Mutating an antibody Fv against small nuclear ribonucleoprotein E

The target was small nuclear ribonucleoprotein E from Brassicaceae: MASTKVQRIMTQPINLIFRFLQSKARIQIWLFEQKDLRIEGRITGFDEYMNLVLDEAEEVSIKKNTRKQLGEILLKGDNITLMMNT

The starting antibody Fv was: VH: EVQLLESGGGLVQPGGSLRLSCAASGFTFSSSYMSWVRQAPGKGLEWVSSILRGGSNIYYADSVKGRFTISRDNSKNTLYLQMNSLRAEDTAVYYCARTDNDEYYITFNMAVWGQGTTVTVSS VL: QAVLTQPASLSASPGASASLTCTLRSGFSVGRYSIYWYQQKPGSPPQYLLRYSRGGKKQQGSGVPSRFSGSKDASANAGILLISGLQSEDEADYYCMILQNMNRVFGGGTKLTVL

Structure prediction before any mutation:
């Protein structure tokens, strides 16, 4: 299946971020060029560069099946590939 | 071994300008989240500005917006604060500080501080 | 209309405990903020002590003794820094901080005297 809406779909995450912020959902975030580590947390703020403030954040290692508590972090937006509900 | 050293403070008249520098060593400066925090004589701490990777993630306190410019030169491991249109209330010791950070994320604690450089704005 | 209010001073005896409060202004709920704590001794820069997260988790700064701890008092809308087993070296100024819309906001500080 082919998509004809490449750039604009990929650059319209603000509505998704806002919905997660409002719902206080715990989300899982996949990182650019990172196959082992993922970040989980709740969005509590963001800026125009898609940098996210996450609370109750955890670093999740898929290979080790481990979690590291991070607390409150700023997640750098240019590293974000995918966000989903846990 | 991690060190931050501020310089460039001095005495200046109101309306004048100064440029502060913060020399960094002992860590990977280019990926760090850096901040300026000031403290007026006998007063508490006041956050001034923060910068991640020059130009894209810059934040200012309302009290300094439009007058101060934070910047960095990663080739020199140096953080800067250009202060223009200085006022008496800008008189303070200015600290640079580094947060703990990782390749993908930054915490908001300011774990490493310099010794400060003193700015006095007086006629 | 300060966002964070700290008492200007507090005194306590060696070996006792001190409870330093950081009260959020009406319209801010302490349950929605992580509280960061810093210590500053005369003539020195501040030093990070610990953070008490929104979810009640503590993150201790490197080298900070376990006798420093954090908590929250929801009824007082306040973060609390508890220092147990007070020592003379704990005499310092203590600042709380929160993150508001990407900005760091400090309290006015509390001078702790150990007598």
């Amino acid at each position: 299946m082919a998509s004809t809406k490449v750039q604009r779909i990929m650059t319209q995450p603000i509505n998704l971020i806002f919905r997660f912020l409002q719902s206080k959902a715990r989300i899982q975030i996949w990182l650019f060029e990172q196959k082992d580590l993922r970040i989980e947390g709740r969005i509590t703020g963001f800026d125009e560069y898609m940098n996210l403030v996450l609370d109750e954040a955890e670093e999740v290692s898929i290979k080790k099946n481990t979690r590291k508590q991070l607390g409150e972090i700023l997640l750098k937006g240019d590293n974000i590939t995918l966000m989903m509900n846990t | 071994e991690v060190q931050l050293l501020e310089s460039g403070g001095g005495l200046v008249q109101p309306g004048g300008s100064l440029r502060l520098s913060c020399a960094a060593s002992g860590f990977t400066f280019s990926s760090s989240y850096m901040s300026w925090v000031r403290q007026a004589p006998g007063k508490g701490l006041e956050w001034v500005s923060s910068i991640l990777r020059g130009g894209s993630n810059i934040y200012y306190a309302d009290s300094v917006k439009g007058r101060f410019t934070i910047s960095r030169d990663n080739s020199k491991n140096t953080l800067y604060l250009q202060m223009n249109s200085l006022r008496a209330e800008d008189t303070a010791v200015y600290y640079c500080a580094r947060t703990d950070n990782d390749e993908y994320y930054i915490t908001f604690n300011m774990a490493v501080w310099g010794q400060g450089t003193t700015v006095t704005v007086s006629s | 209309q300060a966002v964070l209010t700290q008492p200007a001073s507090l005194s306590a005896s060696p070996g006792a405990s001190a409870s330093l409060t950081c009260t959020l202004r009406s319209g801010f709920s302490v349950g929605r903020y992580s509280i960061y704590w810093y210590q500053q001794k005369p003539g020195s820069p501040p030093q990070y002590l610990l953070r008490y997260s929104r979810g009640g988790k503590k993150q201790q700064g490197s080298g900070v003794p376990s006798r420093f701890s954090g908590s929250k008092d929801a009824s007082a809308n306040a973060g609390i820094l508890l220092i147990s087993g007070l020592q003379s070296e704990d005499e310092a100024d203590y600042y709380c901080m929160i993150l508001q819309n990407m900005n760091r906001v400090f309290g006015g500080g509390t001078k702790l005297t150990v007598l």

The site lay mainly on the target's strands. Heavy CDR-H3 paired its backbone with target L74 and K76 and set its side chains against a hydrophobic patch, while neighbouring loops reached the acidic target residues D47, D55, E72 and D78.

Binder residues are labelled heavy or light, and numbering is sequential along each chain. Every structure and outcome here was a computer prediction, and none was measured.

1. Heavy E103G+Y105I made the Fv far less likely to bind than the start, by the model. Heavy Y105 had rested against target I39, L70, I73 and L75 and hydrogen-bonded to E59, while heavy E103 had a backbone hydrogen bond with target K76. The mutant could not be placed reliably, so either the missing ring or a looser loop might have been responsible.

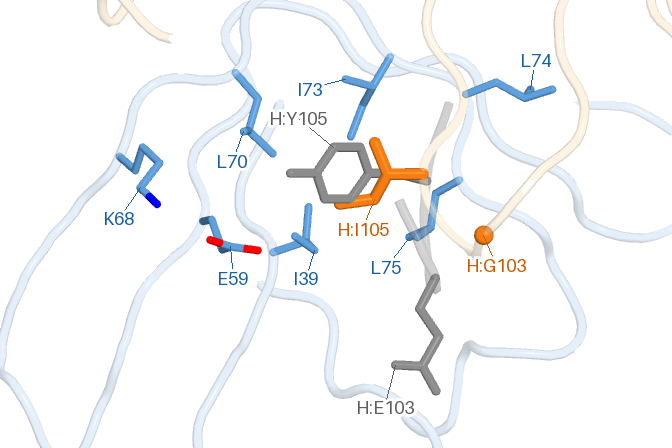
Heavy E103G+Y105I near target I39, E59, L70 and I73, with old side chains gray, new ones orange and target residues blue. In every panel, a dashed line is a polar contact in that particular model; the text counts only contacts that most of the models share.

2. With heavy Y104F+Y105T, the modelled interface deteriorated sharply. Heavy Y104 had lain against target L31, Q34 and N79, and the mutant's position was uncertain. Phenylalanine keeps a ring and threonine does not, which made heavy 105 the likelier source of the loss.

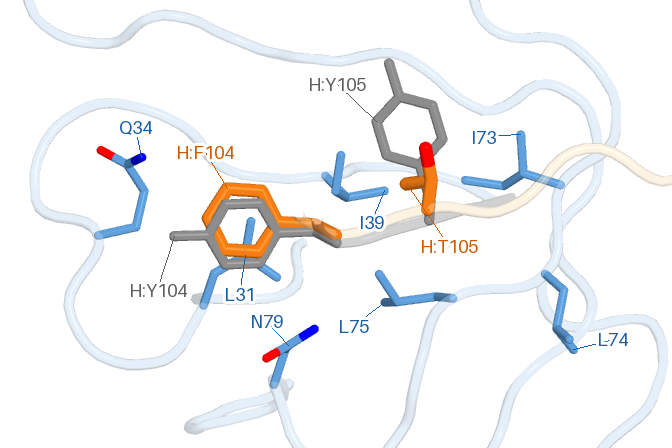
Heavy Y104F+Y105T beside target L31, Q34, I39, I73 and N79.

3. Heavy Y104S was predicted to destabilize the complex. Serine only grazed target L75, K76 and N79, giving up the tyrosine's packing and its backbone pairing with K76. Heavy D102 and Y105 also lost contacts, suggesting that the ring helped seat the surrounding loop.

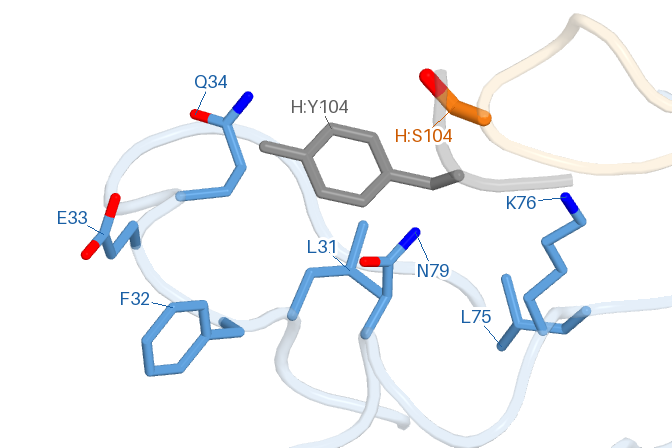
Heavy Y104S with target L31, Q34, K76 and N79.

4. Heavy D102N+Y105I left the Fv less likely to bind, by the model. Asparagine removed a negative charge that had sat near target E59, but isoleucine could not supply the tyrosine's hydrogen bond to that residue. No dependable structure emerged to show how the two played out.

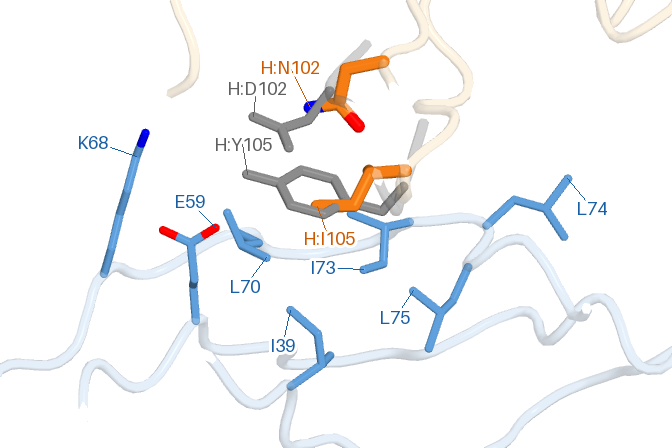
Heavy D102N+Y105I near target I39, E59, L70 and I73.

5. Heavy S56R+Y105I was predicted to destabilize the complex severely. Heavy S56 had only brushed target Y49, and the mutant's contacts could not be established. Suspicion again fell on the loss of heavy Y105.

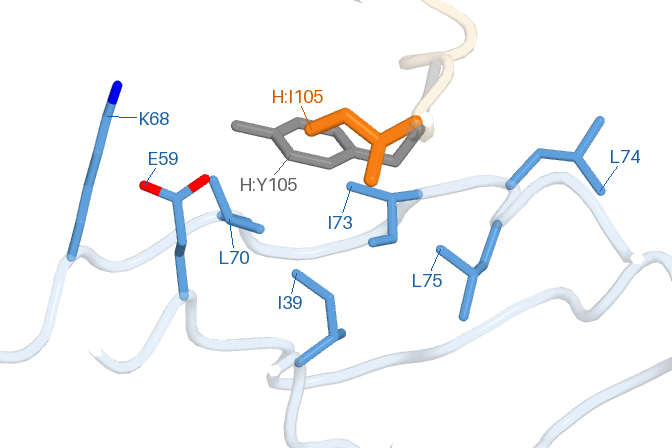
Heavy Y105I among target I39, E59, L70, I73 and L75.

6. On combining heavy S31F+S56K+I106R with light M102I, the modelled interface deteriorated. Heavy R106 kept the backbone pairing with target L74 but lost the isoleucine's packing, and light I102 no longer reached target F46 or D47. Heavy D102 and Y104 lost their hydrogen bonds to target K76. New bonds to target Y49 and F46 apparently did not compensate.

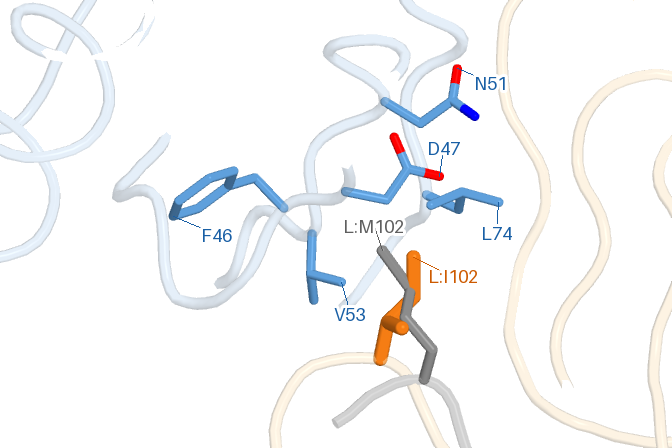
Light M102I beside target F46, D47, V53 and L74.

7. Heavy G54D made the Fv more likely to bind, by the model, and replaced the start as the running best. Neither residue at this CDR-H2 position touched the target consistently, and light M102 slipped away from target F46 and D47. The contacts did not explain the gain.

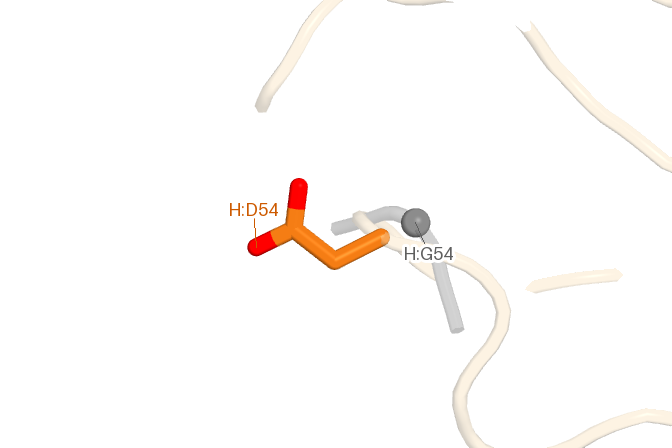
Heavy G54D, with no target residue near enough to draw.

8. Heavy S31W with light R104Y was predicted to stabilize the complex, and both joined heavy G54D in the running best. In CDR-H1, the serine had only skimmed target K76, whereas the tryptophan made a backbone hydrogen bond with it. Heavy Y104 traded packing against target Q34 for a hydrogen bond to the backbone of F32. Light 104 had no lasting target contact before or after, but its share of the gain could not be separated.

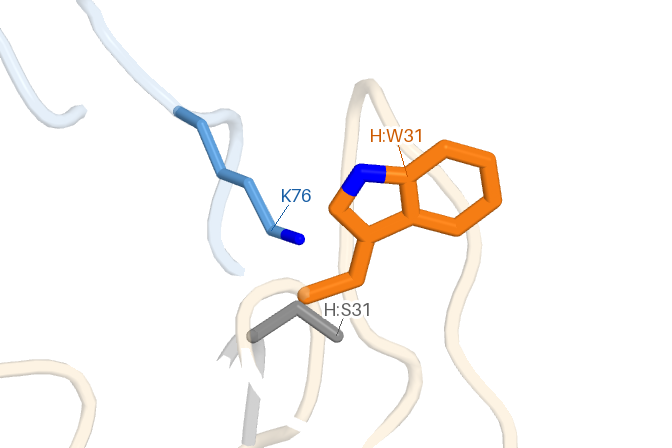
Heavy S31W next to target K76.

9. After heavy Y105I+T107K, the modelled interface deteriorated greatly. Isoleucine still touched target L70 and I73 but lost I39, L75 and the hydrogen bond to E59, while heavy 107 remained a marginal contact. Hydrophobicity alone seemed insufficient at heavy 105, where tyrosine offered both reach and a polar tip.

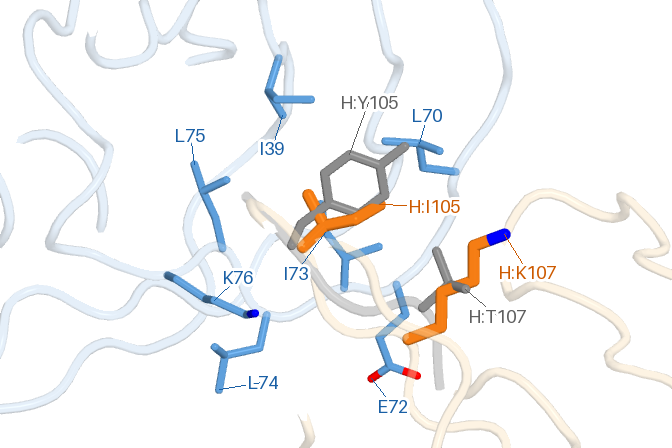
Heavy Y105I+T107K with target I39, L70, E72, I73 and L75.

10. Heavy L52I+N57R+E103Y+I106T left the Fv about as likely to bind, by the model, and was not carried forward. Heavy R57 exchanged hydrogen bonds to target D47 and N51 for salt bridges to D47 and E48, and heavy T106 preserved the contacts with target L74. At target K76, heavy D54 gained a salt bridge, but heavy W31 and D102 lost hydrogen bonds and heavy R53 brought a like charge close. Gains and losses may have cancelled.

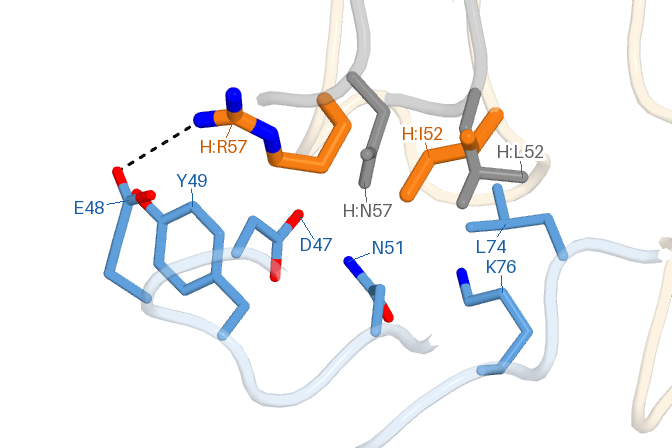
Heavy L52I+N57R near target D47, E48, Y49, N51 and K76.

11. Heavy Y105R with light L99F was predicted to destabilize the complex greatly. Light L99 had scarcely touched target E72, and the mutant found no reliable placement. Arginine could in principle pair with target E59, but probably suited the hydrophobic surroundings of heavy 105 poorly.

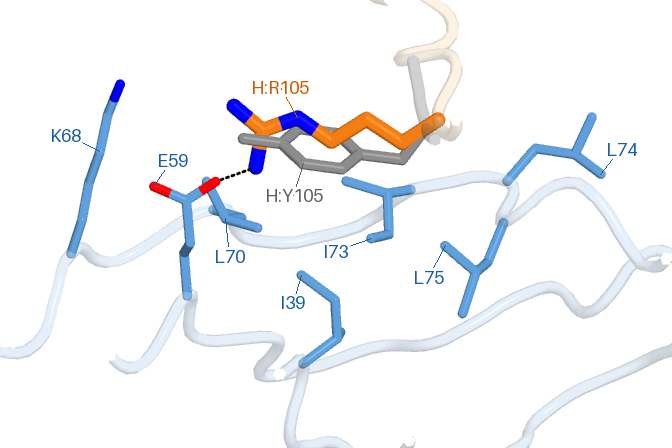
Heavy Y105R amid target I39, E59, L70, I73 and L75.

12. Heavy R53G+Y105V+I106V with light K57S made binding far less likely, by the model. Glycine removed the salt bridge to target D78, and heavy V105 retained only target L70 and I73. Heavy V106 still held target L74, but backbone hydrogen bonds with K76 disappeared. The shorter side chains at heavy 53 and 105 were plausible causes.

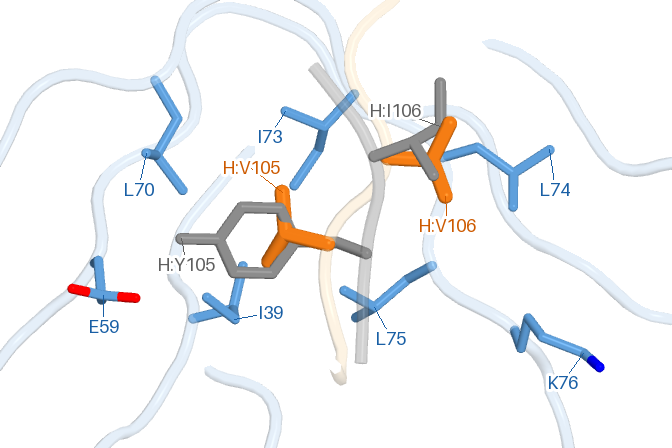
Heavy Y105V+I106V beside target I39, E59, L70, I73 and L74.

13. With heavy W31Y+L52Y+D102N+I106W, the modelled interface deteriorated badly. Heavy Y52 and W106 added packing, yet heavy 31 lost its bond to target K76, heavy R53 its salt bridge to target D78, and heavy N57 its bond to target N51. The larger rings may have displaced their neighbours.

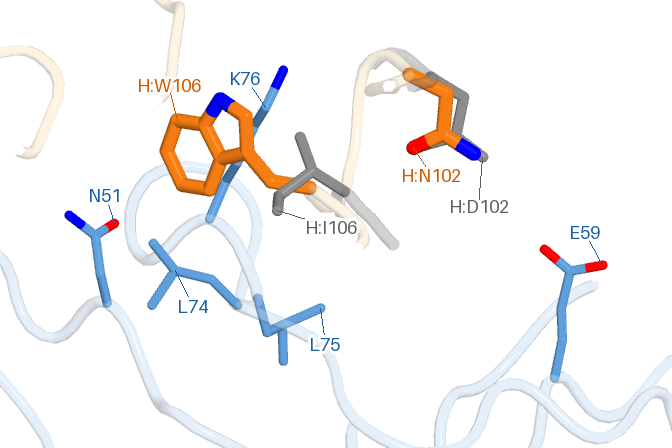
Heavy D102N+I106W with target N51, E59, L74 and K76.

14. Heavy S56R+D102N with light R54L+G55S was predicted to stabilize the complex and became the running best. Heavy N102 kept its backbone bond with target K76 without placing a like charge near E59. Light L54 gave up a salt bridge to target D55 but still packed there, and removed a positive charge near target R42. Light S55 added hydrogen bonds to target E56, while heavy 56 stayed against target Y49. Reduced repulsion and the new bonds probably helped, though no mutation was tested alone.

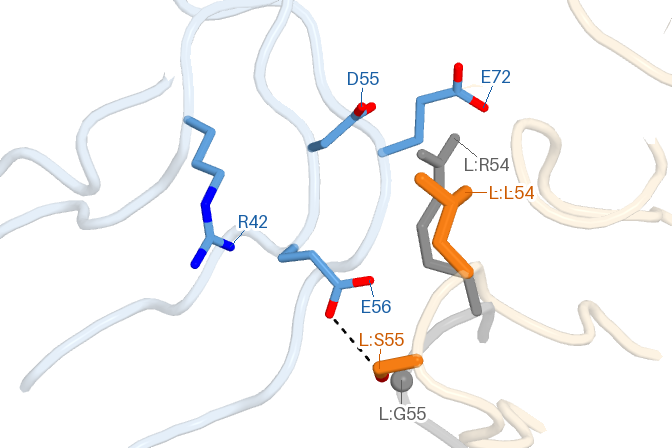
Light R54L+G55S near target R42, D55, E56 and E72.

15. Heavy I106F+F108T left the Fv much less likely to bind, by the model. Heavy F106 maintained the contacts with target L74, whereas heavy T108 lost its packing there and gained hydrogen bonds to target E72. The salt bridge from heavy R53 to target D78 and the bond from heavy W31 to target K76 also went. New polar contacts seemed a poor exchange for the ring at heavy 108, although added bulk at heavy 106 could also have mattered.

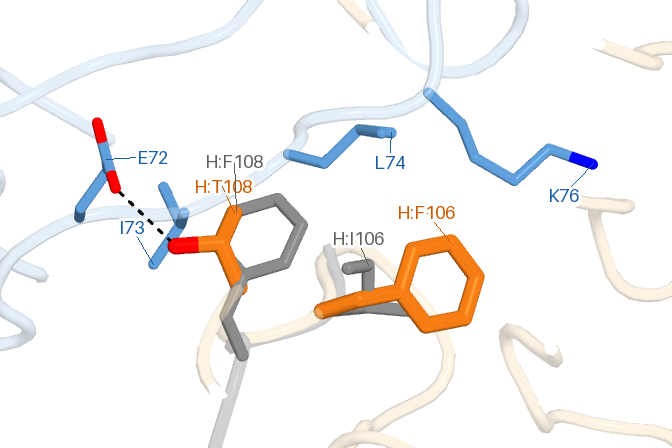
Heavy I106F+F108T beside target E72, I73, L74 and K76.

The overall best carried heavy S31W+G54D+S56R+D102N and light R54L+G55S+R104Y. By the model it was far more likely to bind than the start, and its interface was predicted with confidence.

Its sequence was: VH: EVQLLESGGGLVQPGGSLRLSCAASGFTFSWSYMSWVRQAPGKGLEWVSSILRDGRNIYYADSVKGRFTISRDNSKNTLYLQMNSLRAEDTAVYYCARTDNNEYYITFNMAVWGQGTTVTVSS VL: QAVLTQPASLSASPGASASLTCTLRSGFSVGRYSIYWYQQKPGSPPQYLLRYSLSGKKQQGSGVPSRFSGSKDASANAGILLISGLQSEDEADYYCMILQNMNYVFGGGTKLTVL

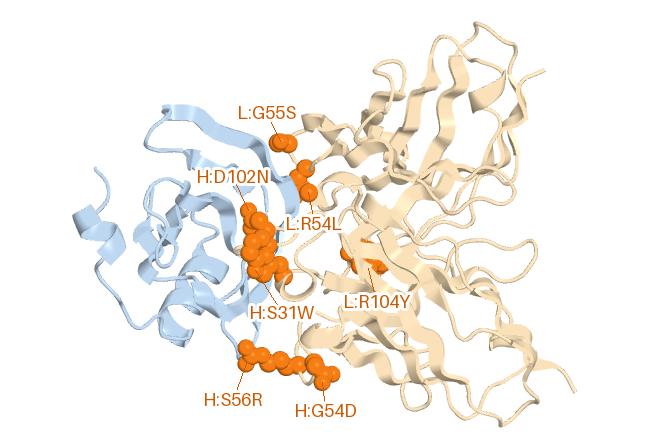
The whole final complex, with the target pale blue, the binder pale orange and side chains that differ from the start as orange spheres.

So what did this target want? The predictions favored a heavy CDR-H3 paired with the backbone of target L74 and K76, with aromatic side chains at heavy 104, 105 and 108 and a modest one, such as isoleucine, at heavy 106. Tyrosine at heavy 105 spanned the hydrophobic patch and reached target E59. Every variant lacking it fared worse, though each carried other mutations too.

Around that core, the favored design set heavy R53 against target D78, heavy W31 against target K76, heavy N57 against target D47 and N51, and light Y36 against target E72. It had neutral residues at heavy 102 and light 54, where like charges had met, and a small hydrogen-bonding side chain at light 55. The predictions argued against trimming the core aromatics and, more tentatively, against charge or large rings at heavy 106.